# Reading an antibody interface against a Hyella regulator

The target is a putative transcriptional regulator from Hyella patelloides, or possibly one domain of it. Its binding site combines helices and adjoining loops, with hydrophobic side chains among polar and charged ones. The binder is an antibody Fv of 240 residues.

Target sequence: MTRKFMNKRKELGLTQRQVAEAVGVTVQTVSNWETGLYNPKLTLEQVDKLCQVLQSDIKEVKEMFVS

Starting binder: VH: QVQLQESGPGLVKPSETLSLTCTVSGGSITGRFSSWGWIRQPPGKGLEWIGSIFYSGITFYNPSLKSRVTISVDTSKNQFSLKMNSMTAADTAVYYCARQQPLTPPGSGREITRAFDYWGQGTLVTVSS VL: QSALTQPPSVSGAPGQRVAISCTGSSANIGAGYKVHWYQQLPRTAPKLLIYGGSKRPSGVPDRFSGSQSGTSASLVITGLQPEDEADYFCQSQDGSLGAGVFGTGTKVTVL

Predicted structure:
């Protein structure tokens, strides 16, 4: 299962490591988000950082992880 | 129109710390989706990305330089800064600041990509005793 | 050493076509990262020339075009003019390095 999140990350020119460091998770966690193995389970502060680095509001970010 | 200007010393002694500031005018550093970058170019050579920062403090660093680089932002002065420790002759370069902006291609609607669309004039930093 | 390799120089007469390659790998261009191109005129800062692989910012003439496929990208200049004499750099992200990388740079000489 491939999620829209991977496409958005690549469009923005972000590596998995850059997203991981911005949000405060591991690179493997970001990889697992992209493969659909896990859904994000984040604090509100981490959601805010994810929205900023993906340059998207929360509604758009939620759509990136729809399974 | 956004303009960027680097400021700082042009001469640094070996082992000392470089400190540069980029002043942004004609626009706000607190732009929702902009990030602000430092890029360097040794004389007669290519470009090397050092790192980038969002106004919130989220930073990305070139892993090869990360151990000695700190980038920071001062939103009240509309500025961002570079500190690079342990300077050597190999760090002699023109240092540029630049804005990295999401760019939407005409007619695309939702396709966004990020490029360095505005650059400062650059400042030569020489590392010499 | 850069993960994106460009020829050191290319040359052409006014009106000719020149092409500049940007050769990457599966970790960068081949992973789907877009390529941007910058023009650096003598003694000036780089200027964004092509973004998102093939898009031109406002004010860039249509004789500059970009493309990317597989692990490589190309910048083409048609109708070469004397003011095109400059250094040209490609740029992309590299997933293996976790960083943005610039190409090695190409000097274009107009004969």
């Amino acid at each position: 299962m491939t999620r829209k999140f991977m496409n958005k990350r690549k469009e923005l020119g972000l590596t998995q490591r850059q997203v991981a460091e911005a949000v405060g998770v591991t690179v493997q966690t970001v990889s697992n988000w992209e493969t659909g193995l896990y859904n994000p389970k984040l604090t509100l502060e981490q959601v805010d950082k994810l929205c900023q680095v993906l340059q998207s509001d929360i509604k758009e970010v939620k759509e990136m992880f729809v399974s | 129109q956004v303009q960027l200007q680097e400021s700082g010393p042009g001469l640094v002694k070996p082992s000392e710390t470089l400190s540069l500031t980029c002043t942004v005018s004609g626009g706000s550093i607190t732009g929702r989706f902009s990030s602000w970058g430092w890029i360097r170019q040794p004389p007669g050579k290519g470009l090397e990305w050092i790192g980038s920062i969002f106004y919130s403090g989220i930073t990305f660093y070139n892993p090869s330089l990360k151990s000695r680089v700190t980038i920071s932002v001062d939103t009240s002065k509309n500025q961002f800064s570079l500190k690079m420790n342990s300077m050597t002759a190999a760090d002699t370069a023109v240092y540029y600041c630049a804005r990295q902006q999401p760019l939407t291609p005409p007619g695309s609607g939702r396709e966004i990509t990020r490029a360095f669309d505005y650059w400062g004039q650059g400042t030569l930093v020489t590392v010499s005793s | 050493q850069s993960a994106l390799t460009q020829p050191p120089s290319v040359s052409g007469a006014p009106g000719q076509r020149v092409a500049i390659s940007c050769t990457g790998s599966s970790a960068n261009i081949g992973a789907g990262y877009k390529v941007h191109w910058y023009q650096q005129l003598p003694r000036t800062a780089p200027k964004l020339l092509i973004y998102g692989g093939s898009k031109r910012p406002s004010g860039v003439p249509d004789r500059f075009s970009g493309s990317q496929s597989g692990t490589s990208a190309s910048l083409v200049i048609t109708g070469l003019q004397p003011e095109d004499e400059a250094d040209y750099f490609c740029q992309s992200q590299d997933g293996s390095l976790g960083a943005g990388v610039f190409g090695t740079g190409t000097k274009v000489t107009v004969l």

All structures and outcomes here are computed, and no experiment backs them. HC and LC mark the binder's heavy and light chains, numbered sequentially rather than by an antibody scheme. Residues without either label belong to the target.

At the start, CDR-H2 lies against Leu14, Gln18, Ala22, Lys49, Gln52 and Val53, CDR-H3 covers Leu12, and CDR-L1 meets Arg9, Lys10 and the Gly13 to Thr15 loop. Each mutant is built on the reference, the best design so far, and compared with it.

## Mutant 1: LC Lys34His

Problem: LC Lys34, in CDR-L1, makes no lasting contact with the target. Is histidine predicted to help or harm binding?

Solution: Neither, really, so the reference stays. The histidine finds no steady partner either. A few contacts shift elsewhere, including loss of the HC Lys66 salt bridge to Glu21, with no clear net effect.

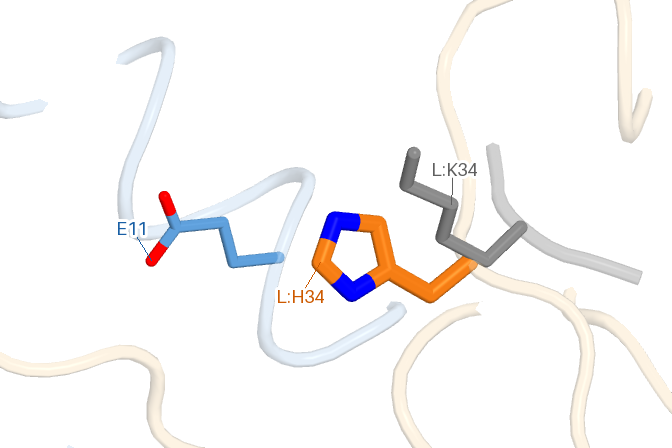
LC Lys34His is shown with target Glu11, with the old side chain gray, the new one orange and the target blue. These views use one predicted model apiece and draw its polar contacts as dashes; the description keeps to bonds found in a majority of the models.

## Mutant 2: HC Phe33Gln, HC Tyr55Ser, LC Gly95Thr

Problem: HC Phe33 (CDR-H1) rests against Gln55, HC Tyr55 (CDR-H2) grazes Gln52, and LC Gly95 (CDR-L3) grazes Thr15. Going by the prediction, would I regret ordering this mutant?

Solution: Probably; predicted binding gets worse, and the mutant is dropped. The complex cannot be modelled reliably. Losing two aromatic rings may cost contact surface, but no single mutation can be blamed.

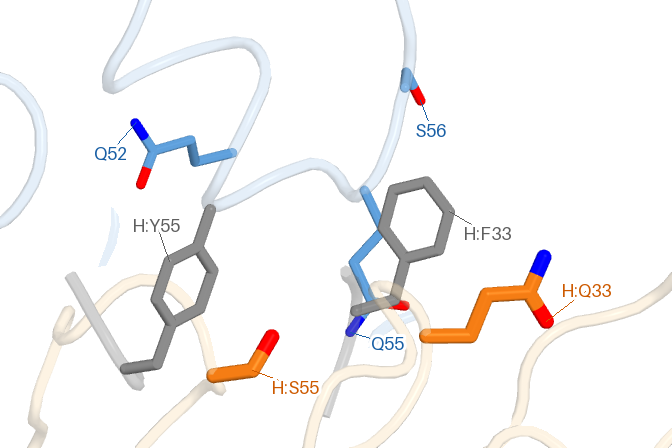
HC Phe33Gln and HC Tyr55Ser are shown with target Gln52, Gln55 and Ser56.

## Mutant 3: HC Gln100Arg, LC Lys55Ser, LC Gln93Met

Problem: HC Gln100 (CDR-H3) and LC Lys55 (CDR-L2) have no steady partners, while LC Gln93 (CDR-L3) lies against Gly13. How does this mutant fare in the model?

Solution: It fares better and becomes the reference. HC Arg100 just reaches Leu12 and Gly13, LC Met93 keeps the Gly13 contact, and LC Ser55 stays clear. HC Arg32 gains a salt bridge to Asp48, and it and HC Phe33 engage Gln52. Arginine's reach may help, but the credit cannot be divided.

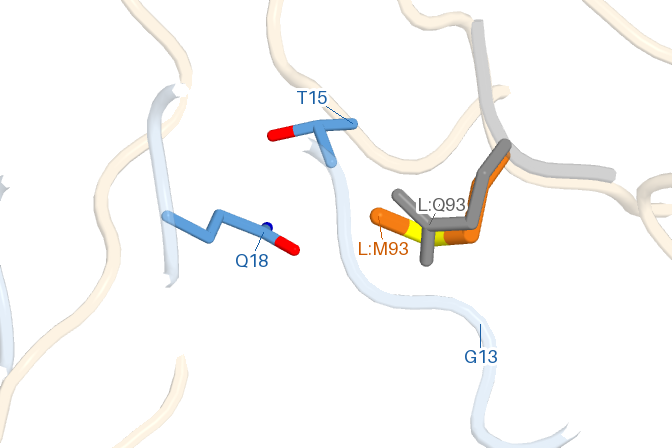
LC Gln93Met is shown with target Gly13, Thr15 and Gln18.

## Mutant 4: HC Pro102Ile

Problem: HC Pro102, in CDR-H3, sits against Gln55. With isoleucine as the only difference, would predicted binding remain the same?

Solution: No, it is predicted to increase, and this becomes the reference. Isoleucine touches Leu12 as well as Gln55, probably burying more of the leucine's hydrophobic surface. HC Phe54 now also meets Gln55, and HC Arg32 trades Asp48 and Gln52 for a backbone hydrogen bond with Gln55.

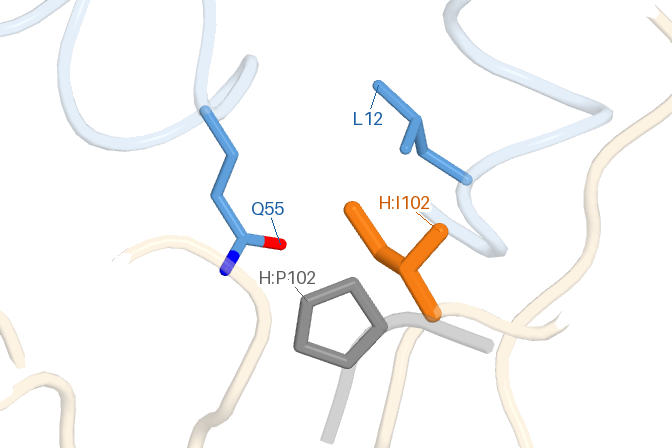
HC Pro102Ile is shown with target Leu12 and Gln55.

## Mutant 5: HC Phe60Tyr

Problem: HC Phe60, in CDR-H2, nestles against Leu14, Gln18 and Val53. Is tyrosine expected to help or harm binding?

Solution: It harms predicted binding greatly and is discarded. No dependable complex emerges. Tyrosine adds only a hydroxyl, which suggests that this largely hydrophobic patch lacks room or a partner for a polar group.

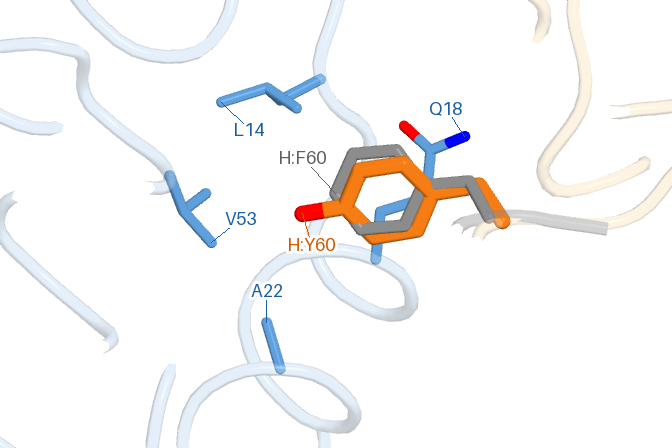
HC Phe60Tyr is shown with target Leu14, Gln18, Ala22 and Val53.

## Mutant 6: LC Met93Ser

Problem: LC Met93 lies against Gly13. Does the model suggest I would regret ordering serine here?

Solution: No, predicted binding improves, and this becomes the reference. Serine keeps the contact and adds a hydrogen bond to the Gly13 backbone, although HC Arg100 and HC Arg114 lose bonds to the Gly13 and Val53 backbones, respectively. Glycine leaves its backbone accessible, which likely suits a short hydroxyl side chain.

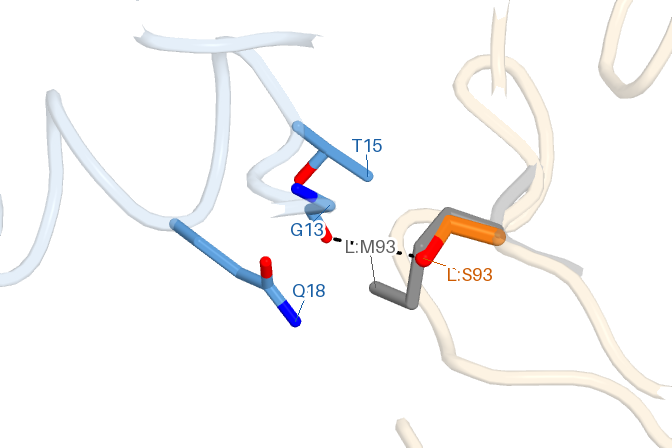
LC Met93Ser is shown with target Gly13, Thr15 and Gln18.

## Mutant 7: LC Gly98Met

Problem: LC Gly98, in CDR-L3, skims Thr15, Arg17 and Gln18. How does methionine compare in the prediction?

Solution: It fares far worse, and the reference stands. The binder's placement becomes uncertain. Methionine may crowd the target, or the loop may need a backbone shape that glycine adopts most easily.

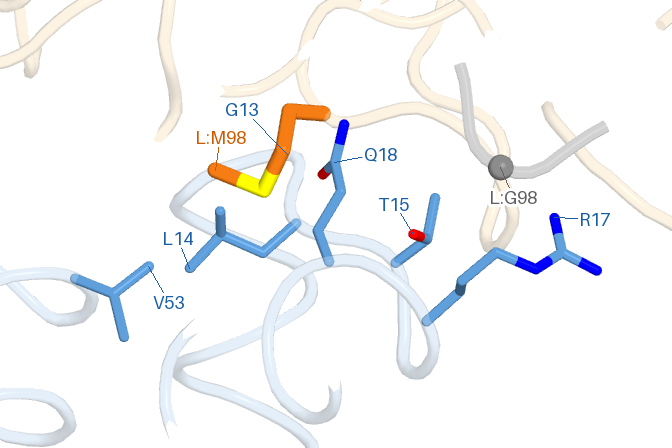
LC Gly98Met, laid onto the earlier design's pose, is shown with target Gly13 to Thr15, Arg17, Gln18 and Val53.

## Mutant 8: HC Ile58Tyr, HC Phe60Asn, HC Glu111Tyr

Problem: In CDR-H2, HC Ile58 contacts Lys49 and Gln52, and HC Phe60 contacts Leu14, Gln18 and Val53. HC Glu111 (CDR-H3) brushes Glu11. Would modelled binding remain the same after all three mutations?

Solution: No, it is predicted to fall sharply, so none is kept. There is no trustworthy structure to inspect. Polar asparagine at HC position 60 is a plausible culprit, given the tyrosine result there, but the other mutations may contribute.

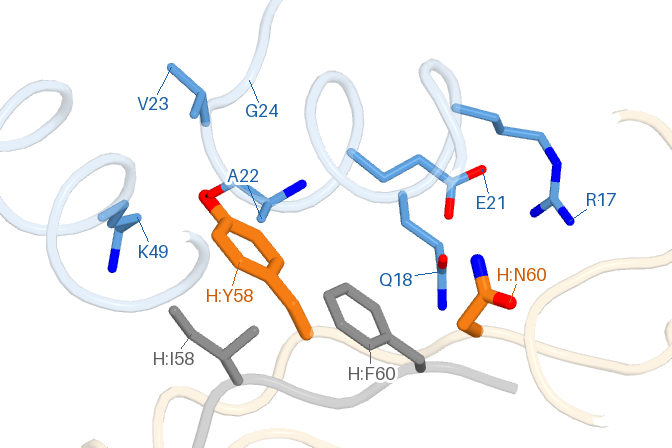
HC Ile58Tyr and HC Phe60Asn are shown with target Gln18, Glu21, Ala22, Lys49 and nearby residues.

## Mutant 9: HC Arg32Tyr

Problem: HC Arg32, in CDR-H1, makes a backbone hydrogen bond with Gln55 and a salt bridge with Glu60. Does tyrosine help or harm predicted binding?

Solution: It harms predicted binding, so arginine stays. The backbone bond survives, but neutral tyrosine cannot form the salt bridge. That loss probably outweighs a new bond from HC Thr113 to the Glu11 backbone.

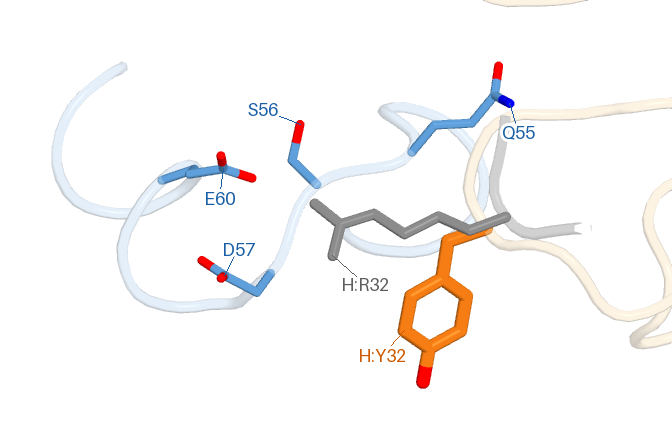
HC Arg32Tyr is shown with target Gln55, Ser56, Asp57 and Glu60.

## Mutant 10: LC Gly100Ala

Problem: LC Gly100, in CDR-L3, has no steady target partner. On the computed evidence, would I regret ordering alanine?

Solution: Not really; predicted binding is about unchanged, and the reference stays. Alanine also sits away from the target, where a methyl group likely matters little. HC Phe54 loses its Val53 contact without evident cost.

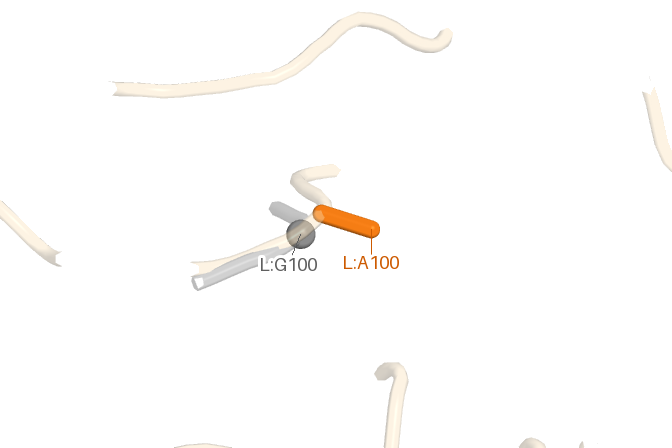
LC Gly100Ala is shown, with no target residue near enough to draw.

## Mutant 11: HC Ser56Gln

Problem: HC Ser56, in CDR-H2, hydrogen-bonds to Gln52. How does glutamine fare in the model?

Solution: About equally, so serine is retained. Glutamine leans against Gln52 without the hydrogen bond, and HC Ser34 gains a backbone bond with Gln55. These changes may roughly cancel.

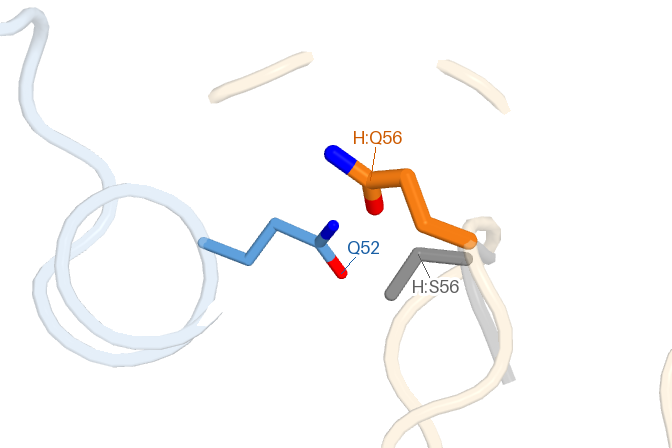
HC Ser56Gln is shown with target Gln52.

## Mutant 12: LC Ala99Ser

Problem: LC Ala99, in CDR-L3, lightly touches Thr15 and Gln18. If serine were the only difference, would predicted binding remain the same?

Solution: Yes, it is expected to stay about the same, and the reference holds. Serine hydrogen-bonds to Gln18, while HC Arg32 adds contacts with Gln55 and Asp57. A new hydrogen bond may bring little when it merely replaces bonds to water.

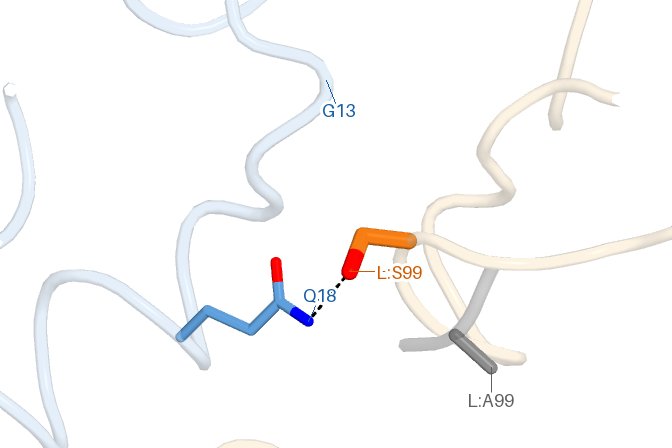
LC Ala99Ser is shown with target Gly13 and Gln18, with the old binder laid onto the new pose.

## Mutant 13: HC Phe33Val, HC Arg114Leu, LC Ser96Arg

Problem: HC Phe33 grazes Gln55, and LC Ser96 (CDR-L3) grazes Arg17. HC Arg114 (CDR-H3) lies against Leu12 and hydrogen-bonds to its backbone and to Gln55. Is this trio predicted to help or harm binding?

Solution: It harms predicted binding badly and is set aside. HC Leu114 keeps the Leu12 contact but neither hydrogen bond, HC Val33 makes a backbone bond with Gln55, and LC Arg96 brushes Thr15. The lost bonds, the lost ring or a positive charge near Arg17 could each matter; the contacts do not settle which.

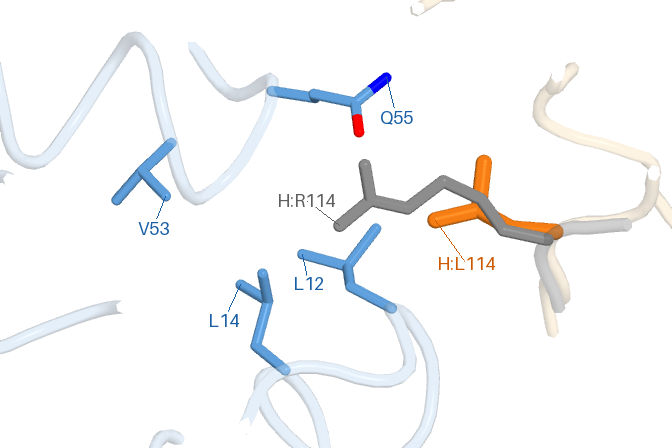
HC Arg114Leu is shown with target Leu12, Leu14, Val53 and Gln55.

## Mutant 14: LC Lys34His

Problem: LC Lys34 still has no lasting contact, but the reference has changed since mutant 1. Would the prediction make me regret ordering histidine now?

Solution: No, predicted binding improves, and this becomes the reference. The ring now rests against Glu11, and HC Arg32 gains a salt bridge to Asp57. The intervening mutations may have shifted the fit enough to bring histidine into reach, so a neutral result need not hold in another background.

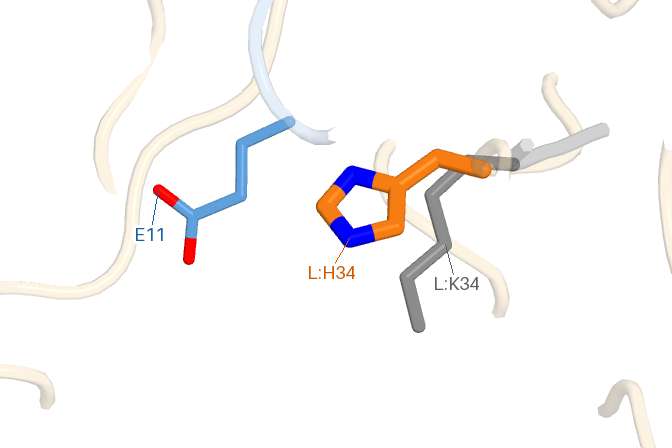
LC Lys34His is shown with target Glu11.

## Mutant 15: HC Arg114Val, LC Ser93Thr, LC Ser96Val

Problem: HC Arg114 contacts Leu12 and bonds to its backbone and to Gln55. LC Ser93 touches Gly13 and bonds to its backbone, while LC Ser96 has no steady partner. How does this mutant fare in the model?

Solution: It fares better and becomes the reference. HC Val114 keeps only the Leu12 contact, LC Thr93 preserves both Gly13 interactions, and LC Val96 stays clear. HC Ile58 gains Ala22, while HC Phe33 loses a backbone bond with Gln55. No single mutation earns the credit, but the arginine's hydrogen bonds appear dispensable, making their loss alone an unlikely explanation for mutant 13.

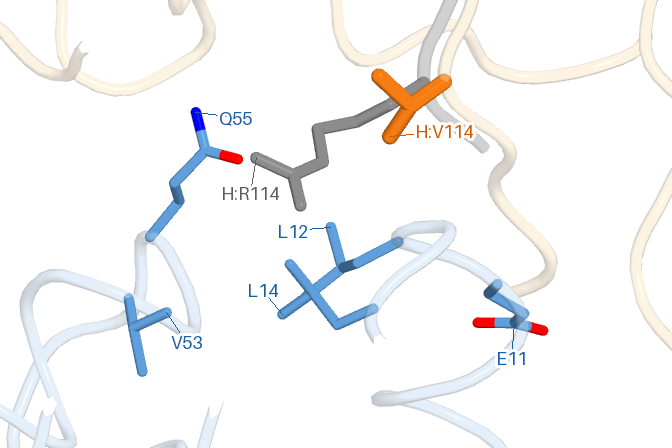
HC Arg114Val is shown with target Glu11, Leu12, Leu14, Val53 and Gln55.

## Mutant 16: LC Asp94Gly

Problem: LC Asp94, in CDR-L3, only brushes Thr15. With glycine as the sole difference, would computed binding remain the same?

Solution: No, it is predicted to decrease, so aspartate stays. Glycine grazes Gly13, but HC Phe60 loses Ala22, LC Tyr33 loses its packing against Leu14, and LC His34 loses Glu11. HC Glu111 also approaches the like-charged Glu11. Such scattered changes suggest that aspartate supports the loop's shape.

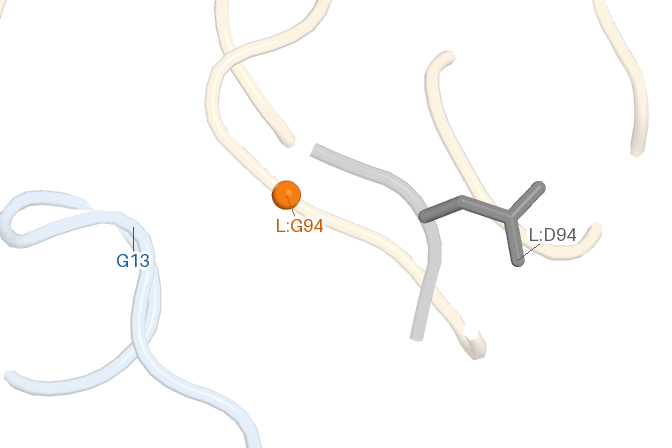
LC Asp94Gly is shown with target Gly13, with the old binder laid onto the new pose.

## Mutant 17: LC Gly95His

Problem: LC Gly95 makes slight contact with Thr15. Is histidine predicted to help or harm binding?

Solution: Neither, really, and the reference is kept. Histidine meets Thr15 more fully, while HC Ile58 loses Ala22, perhaps an even trade. This glycine position appears to have room for a ring.

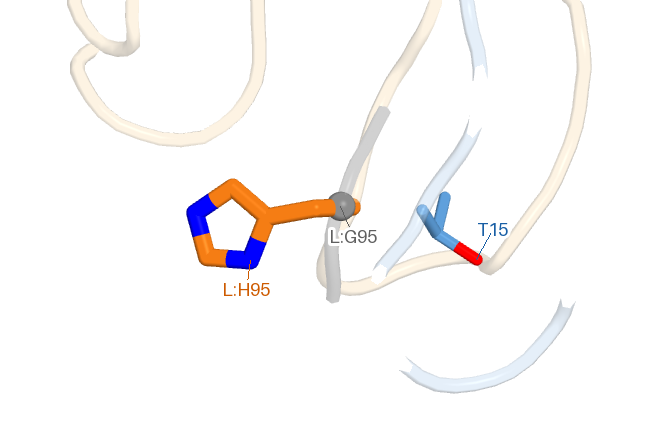
LC Gly95His is shown with target Thr15.

## Mutant 18: HC Glu111Lys

Problem: HC Glu111 sits at the edge of contact with Glu11. Judging by the model, would I regret ordering lysine?

Solution: Not really; predicted binding is about unchanged, so the reference stands. Lysine also just brushes Glu11 and forms no salt bridge. The contact is probably too loose for charge reversal to count.

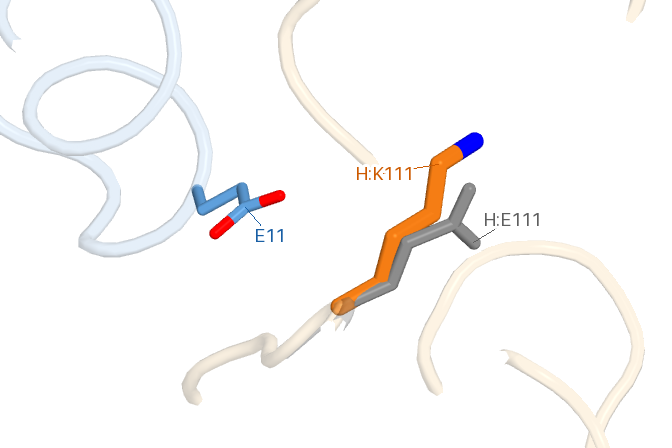
HC Glu111Lys is shown with target Glu11.

## The resulting design

Mutant 15 is the best overall. Its interface is modelled with confidence, and its predicted binding is far better than the starting binder's. It carries HC Gln100Arg, HC Pro102Ile, HC Arg114Val, LC Lys34His, LC Lys55Ser, LC Gln93Thr and LC Ser96Val.

Final binder: VH: QVQLQESGPGLVKPSETLSLTCTVSGGSITGRFSSWGWIRQPPGKGLEWIGSIFYSGITFYNPSLKSRVTISVDTSKNQFSLKMNSMTAADTAVYYCARRQILTPPGSGREITVAFDYWGQGTLVTVSS VL: QSALTQPPSVSGAPGQRVAISCTGSSANIGAGYHVHWYQQLPRTAPKLLIYGGSSRPSGVPDRFSGSQSGTSASLVITGLQPEDEADYFCQSTDGVLGAGVFGTGTKVTVL

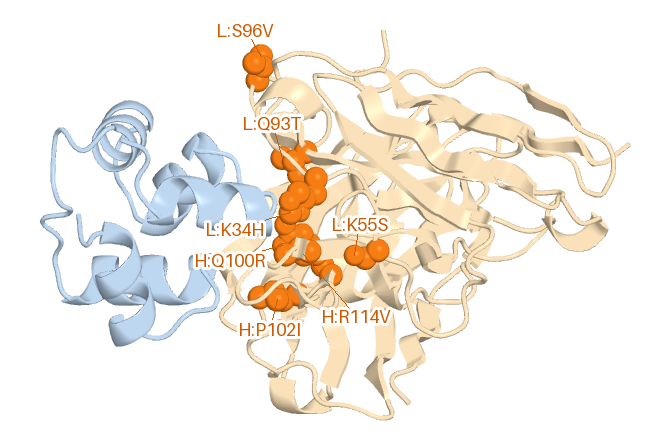
The whole final complex is shown with the target pale blue, the binder pale orange and side chains that differ from the start as orange spheres.

## What this target wants from a binder

The predictions favor hydrophobic cover on two neighboring patches. HC Ile102, HC Ile112 and HC Val114 surround Leu12. HC Phe60 covers Leu14, Gln18, Ala22 and Val53, flanked by HC Phe54 and HC Ile58.

Around the Gly13 loop, they favor hydrogen bonds to the target's backbone: a small hydroxyl side chain at LC position 93, alongside LC Tyr33 and HC Arg100, though those two are never varied alone. LC His34 adds a ring against Glu11. A positive side chain at HC position 32 suits Asp57 and Glu60, and HC Lys66 pairs with Glu21.

The predictions argue against polar groups at HC position 60, bulk at LC Gly98, and removing the charge of HC Arg32 or the side chain of LC Asp94. HC positions 56 and 111 and LC positions 95, 99 and 100 tolerate the single mutations tried, but offer no predicted gain.